Binder design against a four-helix bundle copper-binding protein

The target was a four-helix bundle copper-binding protein from Parapedobacter, possibly one domain of it.

Target sequence: MIQEKFRKCMEACYGCADACDHCATACLGEDHVKEMVTCIHLDRFCAEACRMAASFMAKTSGIGHHGYVIQLCDLCAQICDDCADECEKHDMAHCRVCAEACRRCSEACRQMEAA

Starting minibinder: GSMAEYVLRIISRFVKILNDPNGRKVTIKDGDEEFVFDFSEFSDDDEGGSVARELLAFLKRIFERFRIARLLEQ

Nothing was assayed; every structure and every effect on binding was predicted by a model.

The first step, V7->Y + P21->N + V51->L in the binder, improved predicted binding and became the reference against which later changes were compared. In the binder's first helix, neither V7 nor P21 had made steady contact. Y7 now packed against target F45, and N21 lay against target Y68 and hydrogen-bonded to its backbone. In the second helix, the longer L51 kept valine's contacts with target F56 and K59 and also reached H65. Although a few contacts elsewhere were lost, the wider coverage probably helped; no single substitution could be credited.

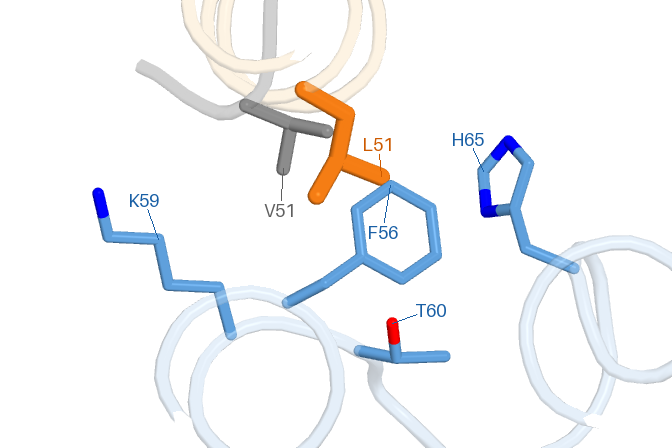
V51->L beside target F56, K59, T60 and H65, with the old side chain gray, the new one orange and the target blue. These views use one predicted model apiece and draw its polar contacts as dashes; only those that persist from model to model count as bonds in the text.

With L18->M + F42->L + R65->I, the modelled complex was much less stable, and the reference stayed. Binder position 18 only grazed target Y68 either way. In the binder's loop, F42 had rested on target H65 and Y68, whereas leucine found no steady partner. R65, in the second helix, had lain along target R44 and F45 and formed a salt bridge with E48; the short, uncharged isoleucine merely brushed F45. Either loss could have been costly.

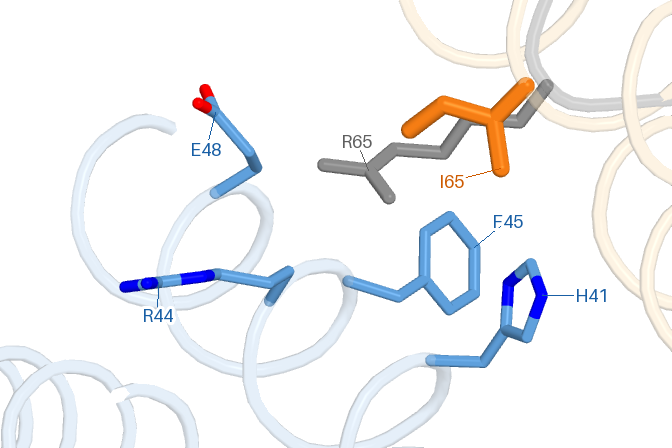
R65->I beside target H41, R44, F45 and E48.

Y6->W + E47->N + E54->S was a large predicted loss for binding and was discarded. W6, in the first helix, kept tyrosine's packing on target L42, F45 and D82 and its hydrogen bond to D82, and added I79. In the second helix, N47 met target I63. S54 hydrogen-bonded to target K59 but gave up glutamate's salt bridge and packing there, along with a hydrogen bond to S55. Serine may have been too small, though the contacts did not explain so large a drop.

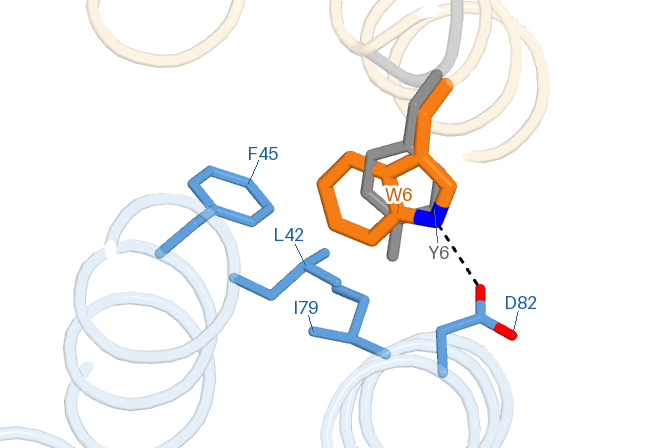
Y6->W beside target L42, F45, I79 and D82.

The prediction placed R13->K + E47->L + E54->Q above the reference, and all three were carried forward. K13, in the first helix, stayed against target L75 and traded a salt bridge with D74 for a hydrogen bond to Q78. L47 packed on target I63, where glutamate had only skimmed the surface. Q54 gave up the salt bridge with target K59 but hydrogen-bonded to that lysine and to the backbone of M52, while packing on F56. An amide can both donate and accept hydrogen bonds, which plausibly suited this site. Binder D20 and N21 also gained hydrogen bonds to target Q71.

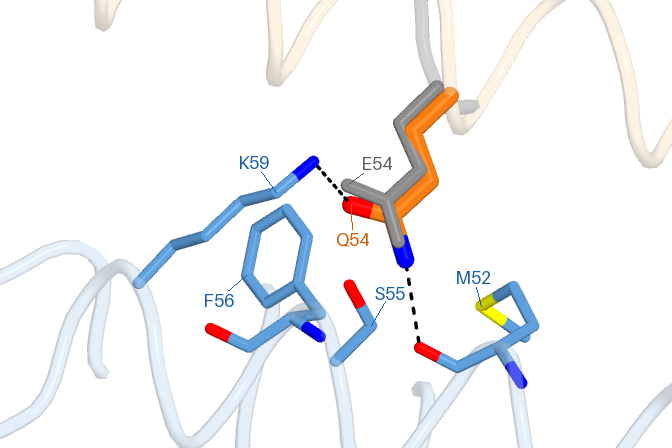
E54->Q beside target M52, S55, F56 and K59.

Q54->E + L55->H + L72->A sharply impaired predicted binding and was not kept. E54 recovered the salt bridge with target K59 but lost the contacts with M52 and F56. Next to it, L55 had packed on target F56, Y68 and L72; histidine exchanged L72 for M52 and hydrogen-bonded to Y68. Burying a polar ring in this hydrophobic patch may have cost more than the bond returned. Binder position 72 made no steady contact in either form.

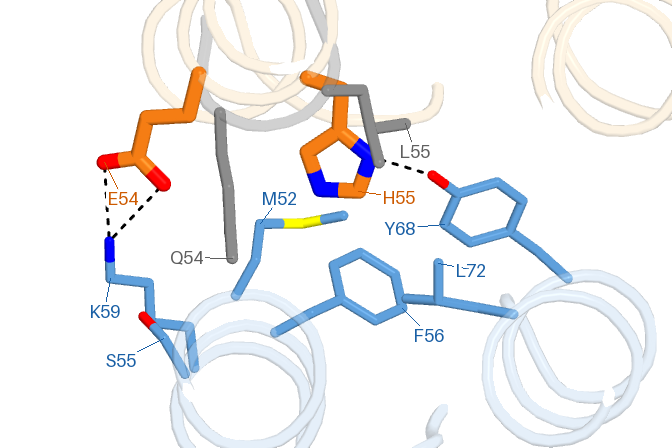
L55->H and Q54->E beside target M52, F56, K59, Y68 and L72.

Once the binder acquired K13->E + N21->Q + F42->A, the complex was predicted to be far less stable, so the reference held. The model could not place the variant confidently, leaving only the old contacts as a guide. The step reversed the charge near target L75 and Q78, lengthened the amide that had fitted against G67, Y68 and Q71, and removed the ring that had covered F56, H65 and Y68.

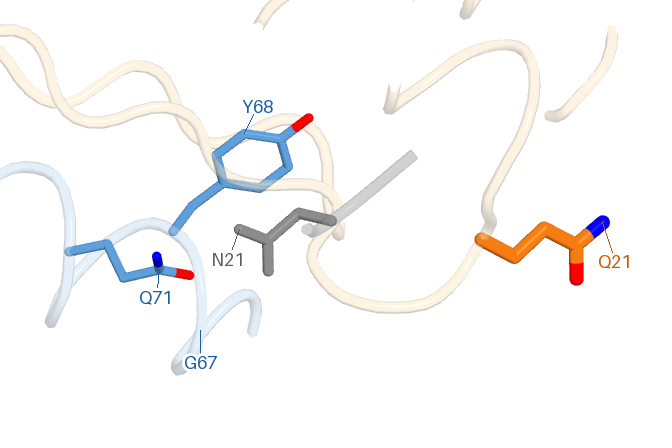
N21->Q, laid onto the reference pose, beside target G67, Y68 and Q71.

M3->Q + Y6->N + R65->V was a heavy loss for modelled binding and was dropped. Near the start of the first helix, M3 had packed on target H41 and L42, but glutamine made only glancing contact. N6 lost all of tyrosine's interactions with target L42, F45 and D82. V65 reached target H41 at the expense of R44, F45 and the E48 salt bridge. Together, the substitutions probably left the area around target L42 and F45 too thinly covered.

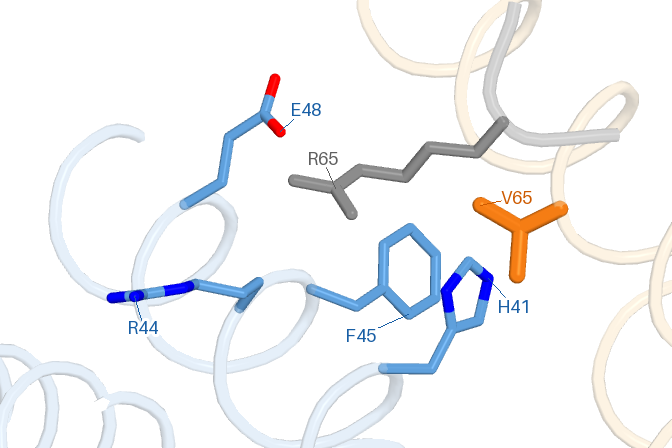
R65->V beside target H41, R44, F45 and E48.

F14->E + F42->W + L51->M fell far below the reference in predicted binding, with no reliable pose, and was set aside. F14, in the first helix, had packed on target L72 and L75, and a carboxylate between leucines would be expected to pay heavily for shedding its water. The bulkier W42 and more flexible M51 also altered two residues that had shared target F56 and H65, so the cause remained open.

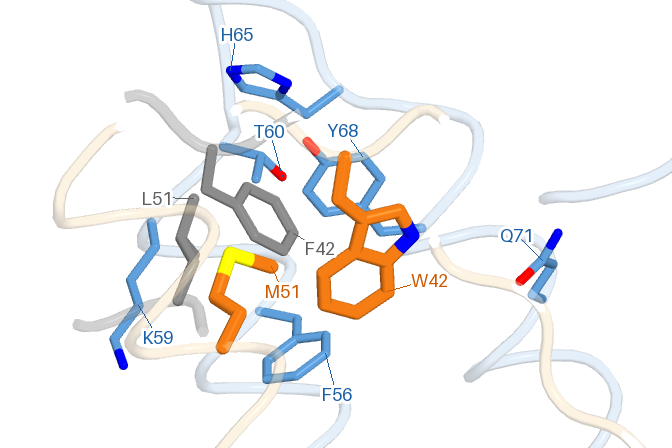
L51->M and F42->W beside target F56, K59, T60, H65 and Y68.

I17->F + D20->N + L51->M greatly weakened predicted binding and was also left behind. In the first helix, I17 had touched target Y68, Q71, L72 and L75. Phenylalanine kept Y68 and Q71 but lost both leucines, suggesting that the rigid ring fitted less snugly. N20 lost aspartate's hydrogen bond to target Q71, and M51 kept F56, T60 and H65 but let go of K59.

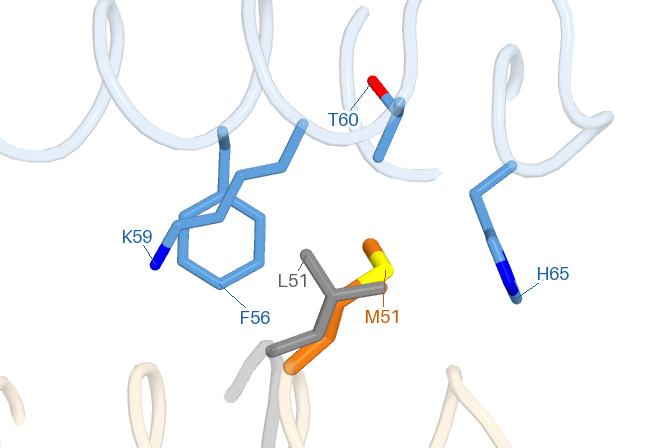
L51->M beside target F56, K59, T60 and H65.

With F14->Y + D38->E + I62->E, the modelled complex was about as stable as before, and the reference was unchanged. Y14 retained target L72 and L75 and added M52 and I79, while loop position 38 stayed away from the target. In the second helix, E62 packed on target F45 as isoleucine had, hinting that this position tolerated polarity. Losses at binder N21 and F42 may have offset the new packing.

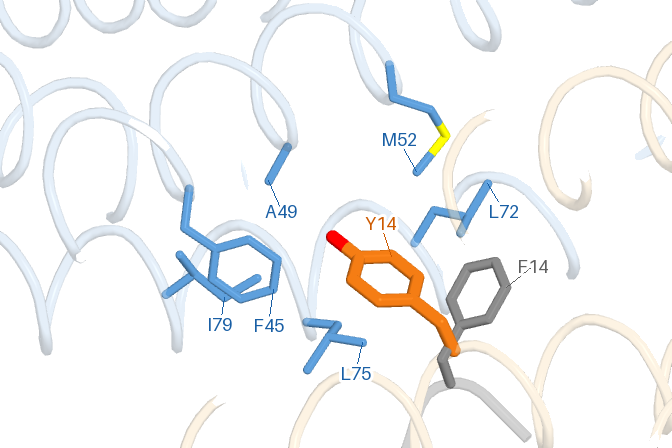
F14->Y beside target M52, L72, L75 and I79.

K13->E + L18->F + N21->R was a severe predicted loss, gave no trustworthy pose and was not adopted. Binder L18 had hardly engaged the target, but N21 had hydrogen-bonded to target Y68 and Q71, and arginine may have been too long for that spot. K13->E had now appeared in two large losses, possibly because it brought negative charge near target D74. Both steps also replaced N21, however, so the effects could not be separated.

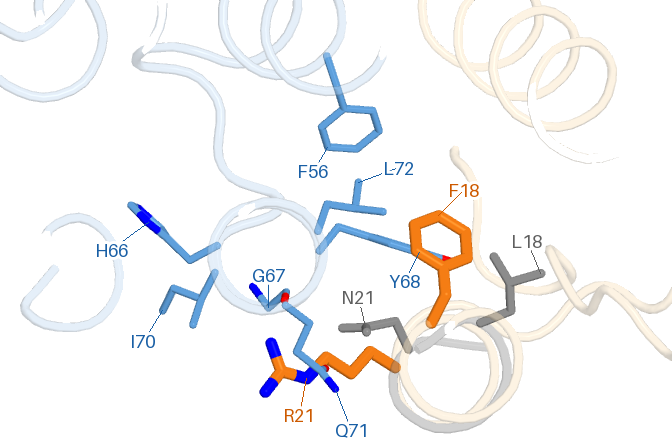
N21->R and L18->F, laid onto the reference pose, beside target G67, Y68, Q71 and L72.

The model placed Y6->F + K13->A + I62->L below the reference, which stayed. F6 still packed on target L42, F45 and D82, A13 on L75, and L62 on F45. What disappeared were the hydrogen bonds from the tyrosine hydroxyl to target D82 and from the lysine to Q78. These polar tips probably mattered, since a new salt bridge between binder R9 and target D82 did not make up the difference.

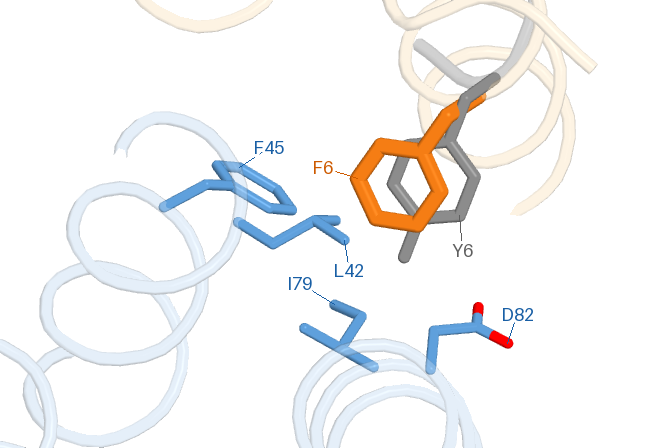
Y6->F beside target L42, F45, I79 and D82.

D20->W + L55->N + R61->E badly impaired predicted binding and was rejected, its pose being too uncertain to read. The step removed the aspartate that had bonded to target Q71 and put a small polar group where leucine had met F56, Y68 and L72. In the second helix, R61 had formed a salt bridge with target E48, which glutamate would be expected to repel.

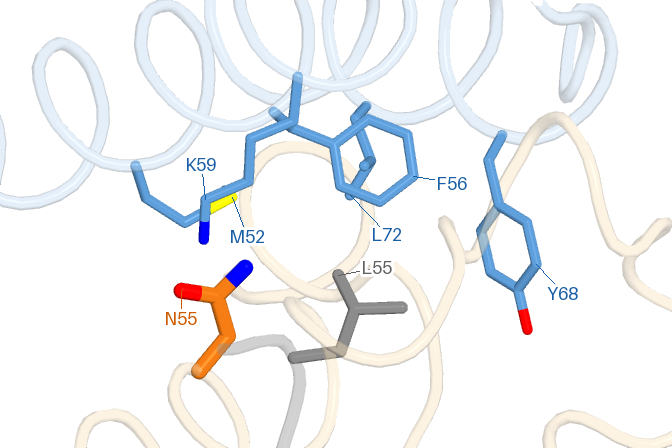
L55->N, laid onto the reference pose, beside target M52, F56, Y68 and L72.

Given M3->E + Y7->I + R65->W, the predicted complex was much less stable, and the reference was retained. E3 hydrogen-bonded to target H41 but lost L42. I7 made no steady contact, forfeiting tyrosine's hydrogen bond to target H41 and its packing on F45. W65 preserved the packing on target R44 and F45 without the E48 salt bridge, suggesting that bulk might not substitute for charge here.

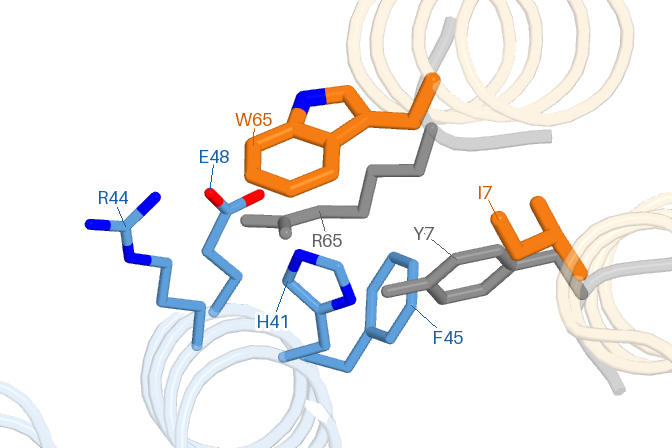
R65->W and Y7->I beside target H41, R44, F45 and E48.

Q54->N + I62->F + R65->T was a loss for predicted binding and was not carried forward. One methylene shorter than glutamine, N54 hydrogen-bonded to target S55 but no longer reached M52, F56 or K59. F62 added target E48 to its contact with F45, while T65 made no steady contact. The reduced reach at binder positions 54 and 65 likely outweighed the extra packing.

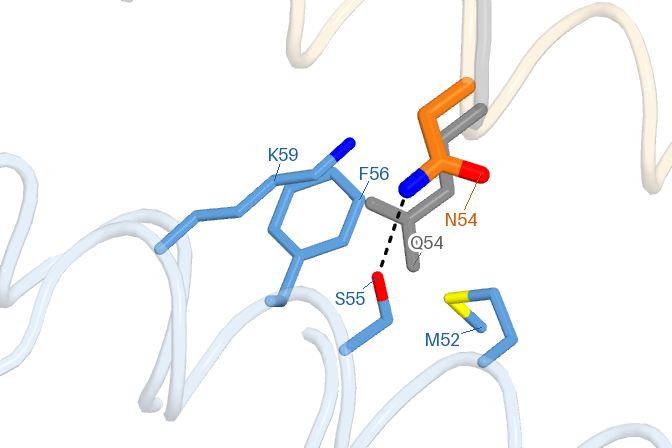
Q54->N beside target M52, S55, F56 and K59.

K13->R + F14->H + L47->E came out far below the reference in the prediction, could not be positioned with confidence, and was discarded. R13 and E47 were reversions to residues present in the starting design, which cast suspicion on H14, a polar ring facing target L72 and L75. The reversions could still have contributed, since K13 had bonded to target Q78 and L47 had packed on I63.

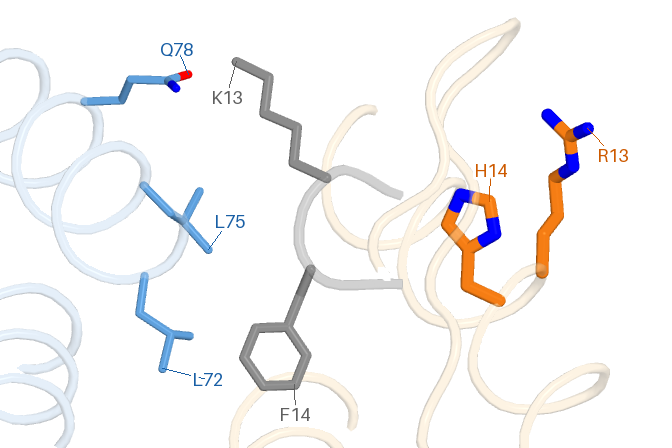
K13->R and F14->H, laid onto the reference pose, beside target L72, L75 and Q78.

I10->M + F58->M + I62->T improved predicted binding and became the reference. M10, in the first helix, kept target F45 and I79 but lost L75. In the second helix, M58 matched phenylalanine's contacts with target F45, E48, A49 and M52, and T62 stayed on F45. Those contacts did not themselves explain the gain. The flexible methionines may have let neighbours settle differently: binder F14 gained target F45 and M52, and binder Y7 packed on H41, although binder F14 and I17 both lost target L72.

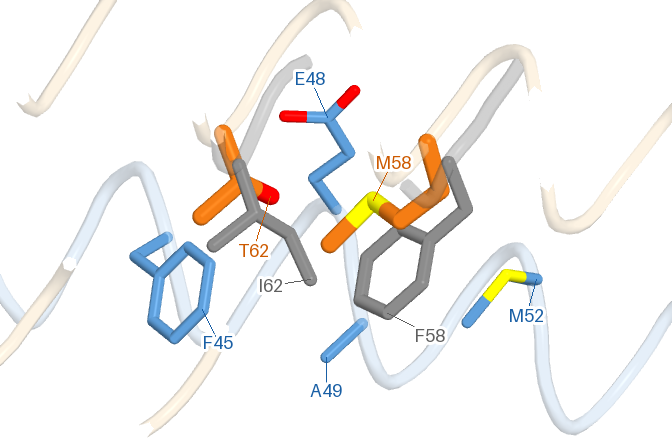
F58->M and I62->T beside target F45, E48, A49 and M52.

This design was the best overall, with a confidently modelled interface and predicted binding far better than at the start.

Final minibinder: GSMAEYYLRMISKFVKILNDNNGRKVTIKDGDEEFVFDFSEFSDDDLGGSLARQLLAMLKRTFERFRIARLLEQ

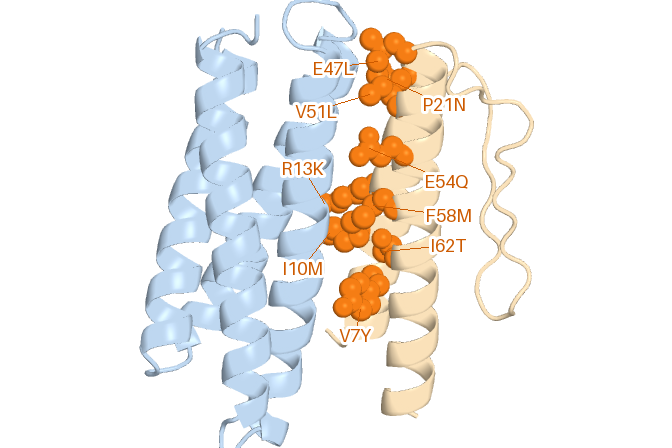
The final complex, with the target pale blue, the binder pale orange and the side chains that differ from the start as orange spheres.

The predictions favored a hydrophobic centre over target F45, M52, F56, Y68 and L75, supplied by binder M10, F14, I17, L51, L55 and M58, with M3 covering target H41 and L42. Position 14 appeared to need a large aromatic, phenylalanine or tyrosine, while position 62 tolerated polar residues. Around that centre, they favored binder side chains with the reach to make specific polar contacts: Y6 to target D82, Y7 to H41, K13 to Q78, D20 and N21 to Q71, Q54 to S55 and K59, and both R61 and R65 to E48.

The predictions disfavored combinations that put histidine, glutamate or asparagine into the hydrophobic sites at binder 14 or 55, acids at 13 or 61, or shorter residues at 54. Every step replacing R65 or F42 also lowered predicted binding, although F42 made no steady contact in the final model. Because substitutions always came in groups, these preferences remained inferences about the individual positions.